# Fitting a minibinder to a DUF7716 domain

A tryptophan sits in a loop of our target, a DUF7716 domain-containing protein from Actinomycetes, where its broad indole ring shares a binding site with tyrosines, valines and a scattering of aspartates. We follow a 76-residue helical minibinder at that site as a script tries mutations, each time on the running best. Every structure and outcome here is computed rather than measured, with changes in binding read from how a structure prediction model scores each variant's interface.

Target: MQSTLAEVLRTAAVLPWDHALYVSAGAGALTEETPVLVWDVDDVVDDGSDLPAAARALGYEYLIGIQDVRGVVENARAQRPAPTIADLLAALRYYVAHDAFISWR

Starting binder: SIEAFKKAAKKQMKIVKKEVKNGKYDNMTDEEVHRYLMPKIRKKYPGLSPYFQPRLAVRVAKFIKKLKEEKEKAKQ

Folding the sequences together gives this model.
């Protein structure tokens, strides 16, 4: 499934738990418009890459699993009752960079 | 590295085959299994990067799910 990072952040709770986000290896900074592939982590080509065929075709790499996206969103909502998509993106960027949840204290 | 990730995955899959056979995960949801595995994988494989540790946890949790389903079908 091809989507945007903003759409994934809006819908994380209903995306399949055993899927992950894949983004272009050269994407640079993540934005709300960043294209993402949402794909089954087990549906990979047998060529040693551990990547889905669709990710290989697009030059995409693994970013984060859906369970971890849900954790980021839940943690953000525990700190702000109605976080904006920009808030959620900041929390996701922090989590990816630091392997830790952002704190807004 | 991807090579270290694959080696860890093979090792964990052997371990969890025995654990599933022994019923360790029978009363756990997929989310509970994943949550249980994350700290154990971080502790066991500290040399795997923060990129690979969660990726490994999801793969092992999904494998446990498949094994539990196979075990239930084999009893029918």
């Amino acid at each position: 499934m091809q989507s945007t990072l903003a759409e994934v952040l809006r819908t994380a709770a209903v995306l399949p738990w055993d899927h992950a986000l894949y983004v272009s290896a050269g994407a640079g900074a993540l934005t709300e418009e960043t294209p993402v592939l949402v794909w089954d982590v087990d549906d990979v080509v047998d060529d040693g890459s551990d990547l889905p065929a669709a990710a290989r075709a697009l030059g995409y790499e693994y970013l984060i699993g859906i369970q971890d996206v849900r954790g980021v969103v839940e943690n953000a909502r525990a700190q702000r009752p109605a976080p904006t998509i920009a808030d959620l993106l900041a929390a996701l960027r922090y989590y990816v960079a630091h392997d830790a949840f952002i704190s807004w204290r | 590295s991807i090579e270290a990730f694959k080696k860890a995955a093979k090792k964990q899959m052997k371990i969890v085959k025995k654990e599933v056979k022994n019923g360790k995960y029978d009363n756990m949801t997929d989310e509970e299994v994943h949550r249980y595995l994350m700290p154990k994988i971080r502790k066991k494989y500290p040399g795997l990067s923060p990129y690979f540790q969660p990726r490994l946890a999801v793969r092992v949790a999904k494998f446990i799910k498949k094994l539990k389903e196979e075990k239930e079908k084999a009893k029918q």

## Trial 1: F52R

F52R, in the binder's third helix, is superior by the score and becomes the running best. Phe52 has no lasting target contact, whereas arginine forms a salt bridge with the target's Asp50 and a hydrogen bond to its Gly48 backbone. Charge pairing probably helps, but the pose also shifts: binder Glu31 and His34 settle against target Trp17, while binder Lys6 lets go of target Gly48 and binder Arg42 leaves target Asp99.

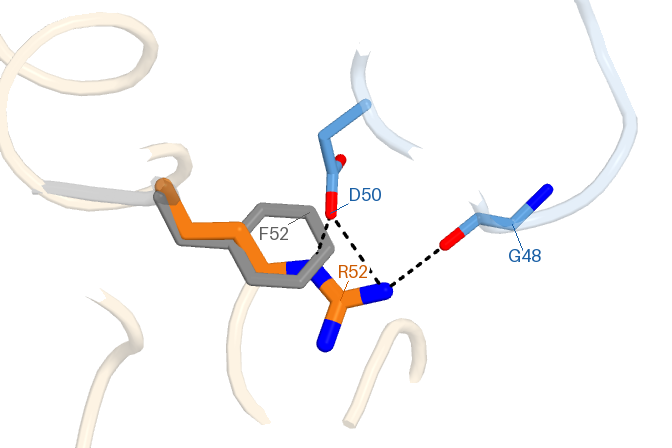
F52R, with the old side chain in gray, the new one in orange, and target Gly48 and Asp50 in blue, after laying the old binder onto the new pose. Here and below, any dashes link polar atoms that lie close in one sampled model; a bond that most other predictions lack is treated as absent in the text.

## Trial 2: H34Q

The predicted effect of H34Q, in the second helix, is negative. Histidine and glutamine both rest against target Trp17 and Gln67 and hydrogen-bond to the latter, so the contacts do not explain the loss.

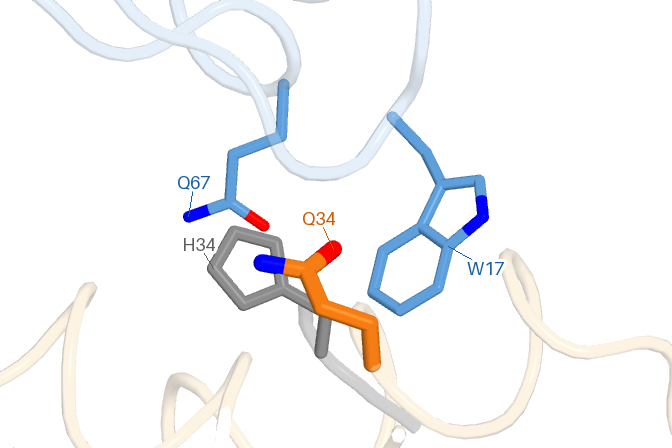
H34Q beside target Trp17 and Gln67.

## Trial 3: V58A

With V58A, the design is far less likely to bind, by the model. Val58, in the third helix, fits against target Asp18 and Val41; alanine only grazes the target's Trp17 and Val41. Binder Arg55 loses contact with Val41 too. The smaller side chain probably leaves this hydrophobic spot poorly covered.

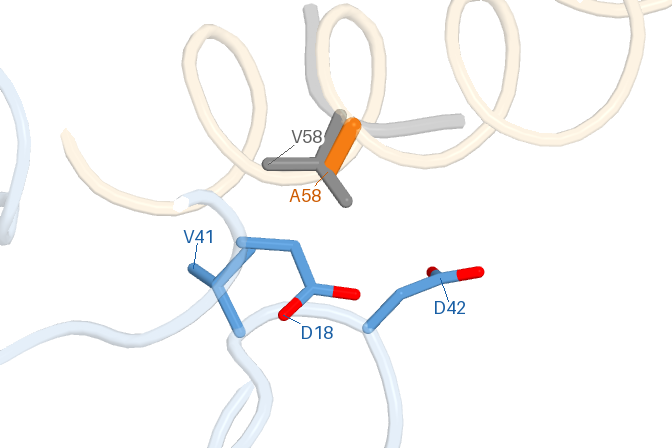
V58A with target Asp18, Val41 and Asp42.

## Trial 4: H34F

H34F is inferior by the score. Phenylalanine still lies against target Trp17 and Gln67, but its ring cannot make histidine's hydrogen bond to Gln67. That may account for the loss, although binder Glu31 also changes how it bonds to Gln67, and binder Arg55 slips off target Val41.

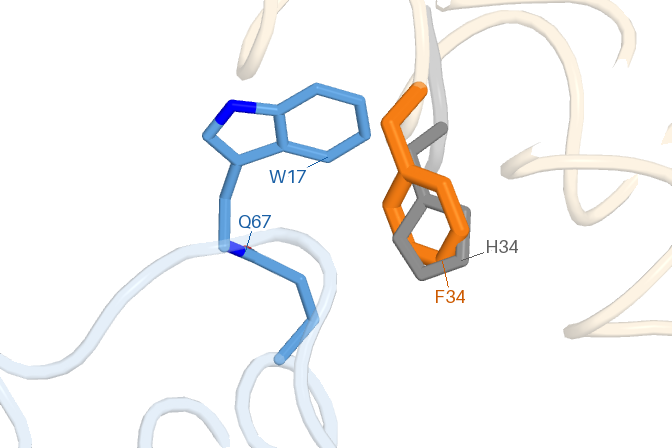
H34F beside target Trp17 and Gln67.

## Trial 5: R52W+R55Y+K62R

R52W+R55Y+K62R has a large negative predicted effect. In the running best, these third-helix positions all pair with target aspartates: Arg52 with Asp50, Arg55 with Asp42 and Asp50, and Lys62 with Asp18 and Asp40. The model cannot place the variant reliably, so its contacts are unknown. Trading positive charges for aromatic rings is a plausible cause, but no mutation can be singled out.

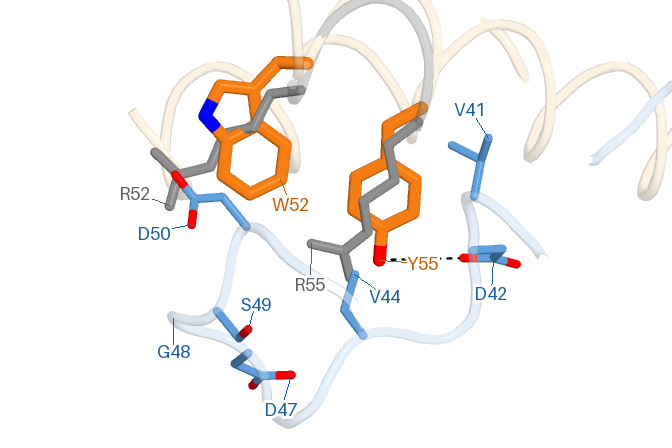
R55Y and R52W near target Val41, Asp42, Val44 and Asp50.

## Trial 6: R35N+Y51L+R55K

By the score, R35N+Y51L+R55K is far inferior. Beforehand, binder Arg35, in the second helix, hydrogen-bonds to the target's Gln67 backbone and pairs with its Glu74, while binder Tyr51 leans on target Asp50 and Tyr62. Lysine preserves the charge of binder Arg55, yet no trustworthy pose emerges to show which change does the damage.

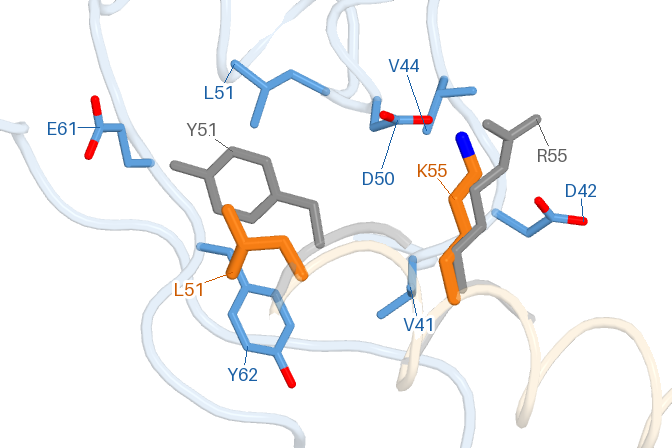
R55K and Y51L, laid onto the earlier pose, near target Val41, Asp42, Asp50 and Tyr62.

## Trial 7: R42Q+R52V+R55A

The model finds R42Q+R52V+R55A much less likely to bind. The binder gives up Arg42, currently paired with target Asp68, along with the arginines facing target Asp42 and Asp50. Its new placement is uncertain, but stripping so much positive charge presumably makes it a poor match for this acidic surface.

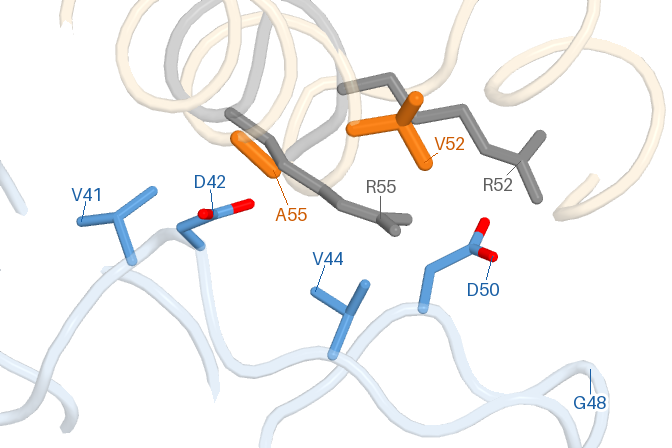
R55A and R52V near target Val41, Asp42, Val44 and Asp50.

## Trial 8: A61V

For A61V, in the third helix, the predicted effect is strongly negative. Both alanine and valine touch target Trp17, so the contacts alone offer no explanation. Perhaps there is too little room for a branched side chain beside the indole; valine is also less comfortable in a helix.

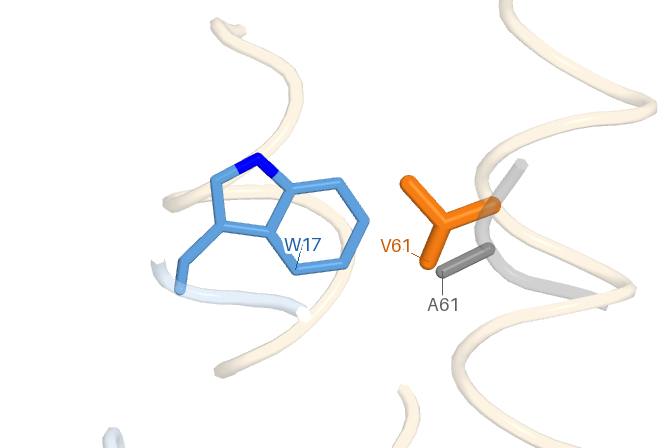
A61V beside target Trp17.

## Trial 9: R59Q

R59Q makes the design less likely to bind, by the model. This third-helix position stays against target Asp42, but a salt bridge becomes a hydrogen bond from a neutral amide, and binder Arg55 no longer nestles against that aspartate. Asp42 appears to prefer a charged partner.

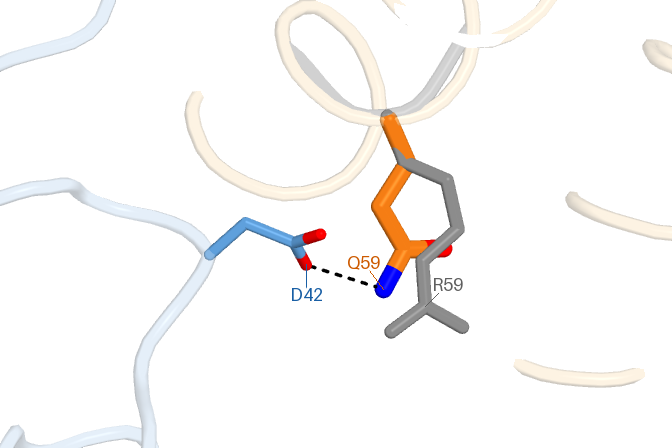
R59Q beside target Asp42.

## Trial 10: P54R

The predicted effect of P54R is positive, and it joins F52R in the running best. Pro54, in the third helix, touches only target Tyr62. Arginine stretches along the target's Val41, Tyr62 and Gly65, hydrogen-bonds to Tyr62 and forms a salt bridge with its Asp68. A long stem with a charged tip seems well suited to this mixed surface.

Elsewhere, binder Arg42 switches from target Asp68 back to Asp99, binder Tyr51 gains a hydrogen bond to target Tyr22, and binder Arg52 loses its bond to target Gly48.

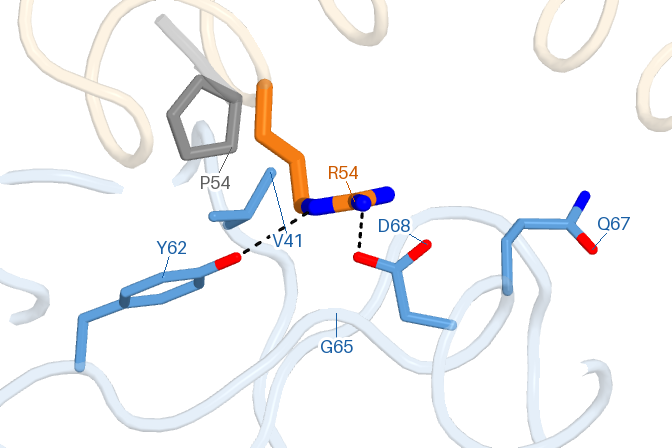
P54R among target Val41, Tyr62, Gly65, Gln67 and Asp68.

## Trial 11: K62R

K62R is about level by the score, so lysine stays. Either side chain forms salt bridges with target Asp18 and Asp40, suggesting that the exact shape of the positive group matters little here.

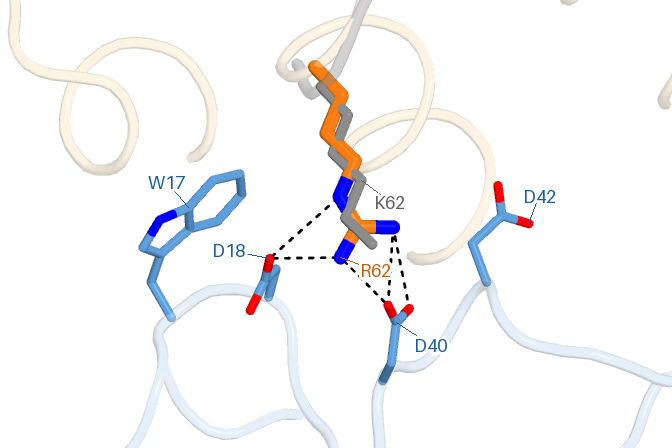
K62R with target Trp17, Asp18, Asp40 and Asp42.

## Trial 12: Y51K

Y51K comes out inferior by the score. Binder Tyr51 now nestles among the target's Tyr22, Val41, Asp50, Leu51 and Tyr62, hydrogen-bonding to Tyr22 and the Asp50 backbone. Lysine bonds to the target's Ser49 backbone but lies against only Asp50 and Tyr62. Even on an acidic target, added charge apparently cannot replace a well-seated ring.

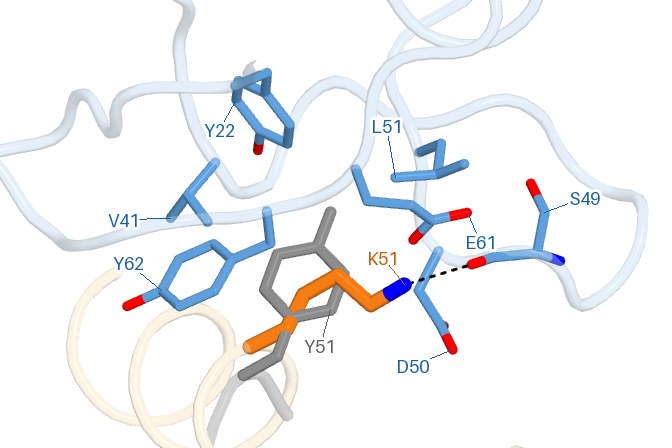
Y51K among target Tyr22, Val41, Ser49, Asp50, Leu51 and Tyr62.

## Trial 13: I2L

The predicted effect of I2L, in the first helix, is neutral, and it is not kept. Isoleucine rests on target Gly48, while leucine merely brushes it. That contact seems to contribute little.

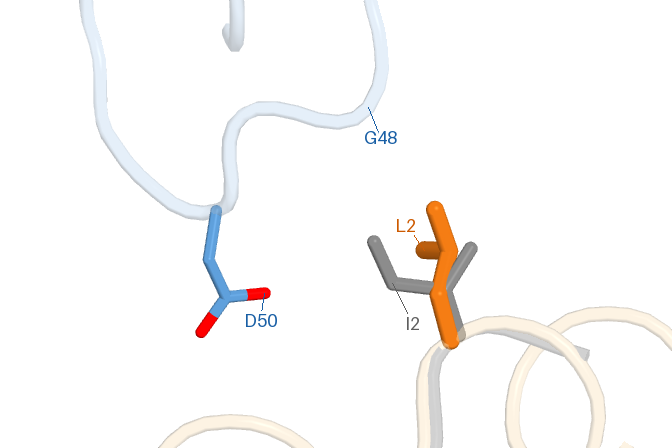
I2L near target Gly48 and Asp50.

## Trial 14: R42Y

With R42Y, binding is less likely, by the model. Binder Arg42 reaches from the second helix to pair with target Asp99, whereas tyrosine finds no consistent partner. The missing salt bridge is the likely cost.

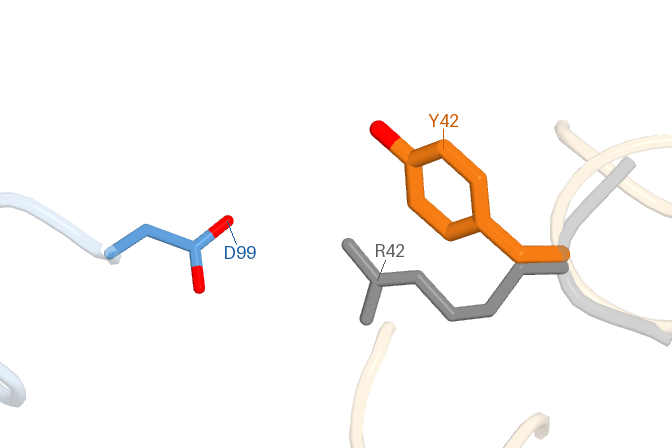
R42Y near target Asp99.

## Trial 15: H34Q+R35N+F63Y

H34Q+R35N+F63Y is far superior by the score, and all three mutations enter the running best. Binder Gln34 keeps histidine's contacts with target Trp17 and Gln67 and adds a hydrogen bond to the Trp17 backbone. Binder Arg35 had been bonding to Gln67 while sitting close to the like charge of target Arg70. Asparagine scarcely reaches Gln67, but may relieve that repulsion.

Binder position 63 has no persistent target contact before or after, while binder Lys62 gains contact with Trp17. No single mutation earns the credit. H34Q alone was unfavorable on an earlier design, and R35N was part of an unfavorable set, so context may matter.

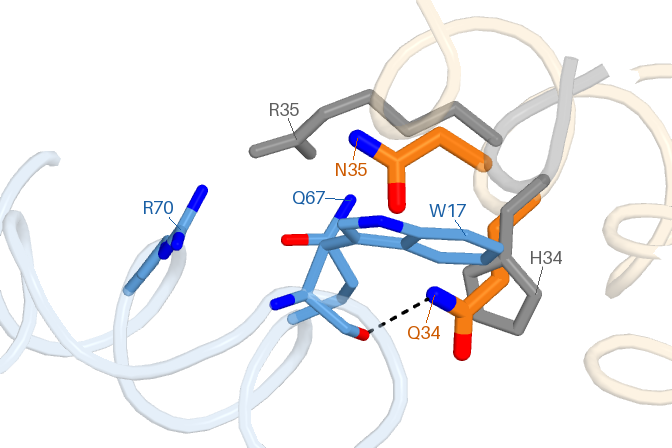
H34Q and R35N with target Trp17, Gln67 and Arg70.

## Trial 16: R54F

R54F has a strongly negative predicted effect. Phenylalanine still covers target Val41 and Gly65, but loses arginine's contact with target Tyr62 and its salt bridge to Asp68. The second helix is affected too, as binder Glu31 and Gln34 lose hydrogen bonds to target Gln67 and Trp17, respectively. Bulk alone seems insufficient here.

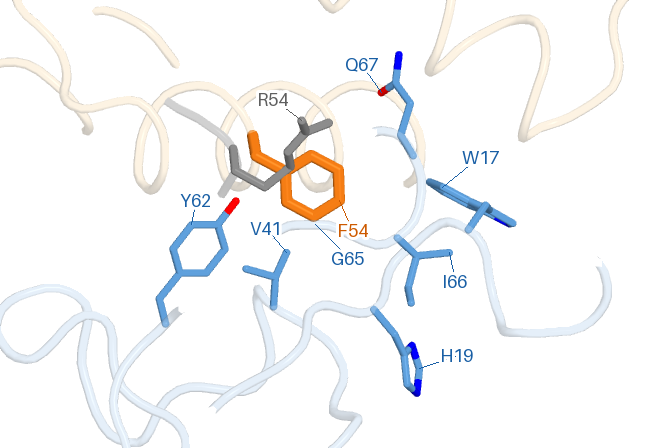
R54F with target Trp17, Val41, Tyr62, Gly65 and Gln67.

## Trial 17: Q34M

By the score, Q34M is inferior. Methionine stays against target Trp17 but gives up the hydrogen bond to its backbone and the contact with target Gln67. Together with H34F, this suggests that the position benefits from a side chain able to hydrogen-bond.

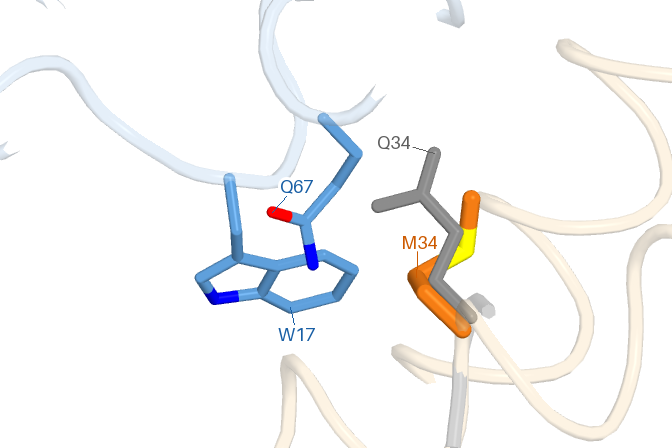
Q34M beside target Trp17 and Gln67.

## Trial 18: Q34E+R52L+R54E

Q34E+R52L+R54E is far less likely to bind, by the model. It removes the amide that bonds to target Trp17 and the positive charges paired with target Asp50 and Asp68. Glutamate at binder position 54 could also repel Asp68, but with simultaneous changes and no dependable pose, that remains conjecture.

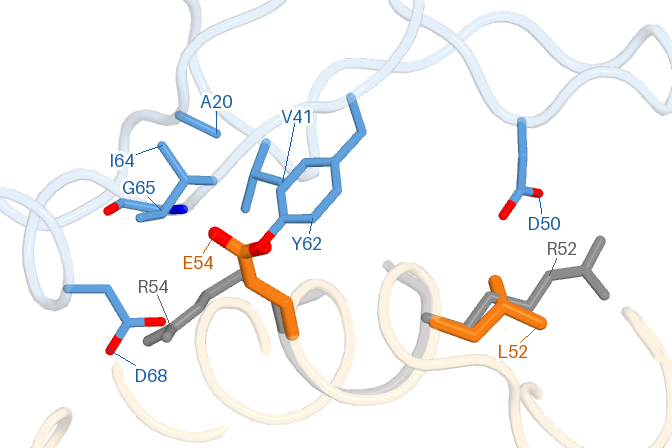
R54E and R52L, laid onto the earlier pose, near target Val41, Asp50, Tyr62 and Asp68.

## Trial 19: D30P

D30P, in the second helix, leaves predicted binding essentially unchanged, so aspartate stays. Either residue sits against target Trp17. Binder Asn35 gains a hydrogen bond to target Gln67 while binder Gln34 fits less closely against Trp17, changes that may offset each other.

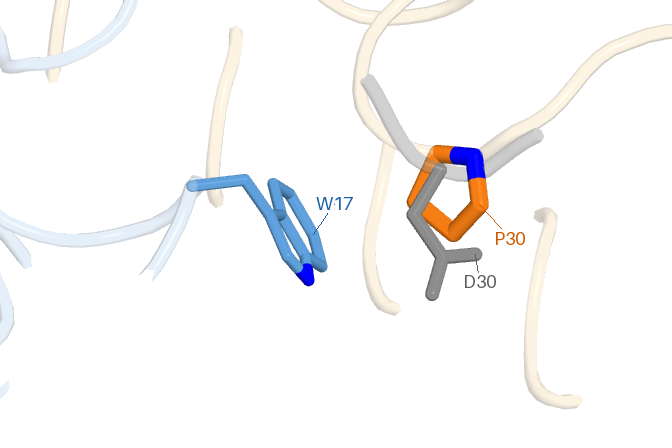
D30P beside target Trp17.

## The final design

The overall best is the design from trial 15, carrying H34Q+R35N+F52R+P54R+F63Y. It is far superior to the start by the score, and its interface is predicted with confidence.

Final binder: SIEAFKKAAKKQMKIVKKEVKNGKYDNMTDEEVQNYLMPKIRKKYPGLSPYRQRRLAVRVAKYIKKLKEEKEKAKQ

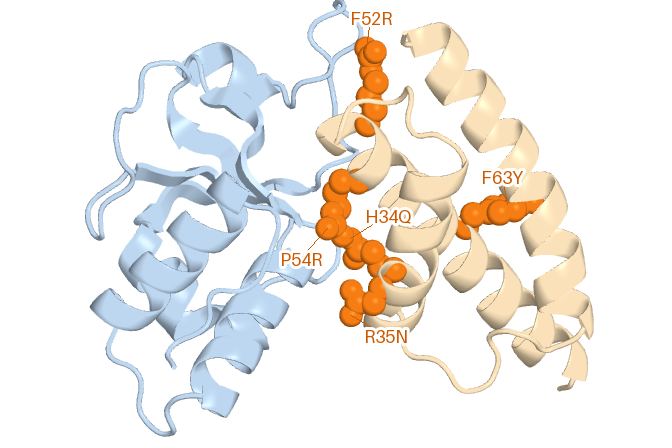
The final complex, with the target in pale blue, the binder in pale orange and the side chains that differ from the start as orange spheres.

## What this target wants from a binder

The predictions favor positive charges placed opposite the target's aspartates. Binder Arg52 pairs with Asp50, Arg54 with Asp68, Arg59 with Asp42 and Arg42 with Asp99, and a single mutation supports each choice. Binder position 62 accepts lysine or arginine opposite target Asp18 and Asp40. Binder Arg55, spanning target Asp42 and Asp50, also looks valuable, though it was only changed in combination.

Between those charges, the model favors a close fit: on the binder, tyrosine at 51 against target Tyr22 and Tyr62, valine at 58 against target Val41, and a small alanine at 61 against target Trp17. In the second helix, it favors a hydrogen-bonding side chain at 34, with glutamine there and a neutral asparagine at 35 as parts of the best combination.

The predictions argue against replacing the paired arginines with neutral or acidic residues, shrinking binder Val58, enlarging Ala61 or making position 34 nonpolar. They also discourage adding positive charge indiscriminately: it is a poor substitute for the binder's Tyr51 ring, and may be unwelcome near the target's Arg70.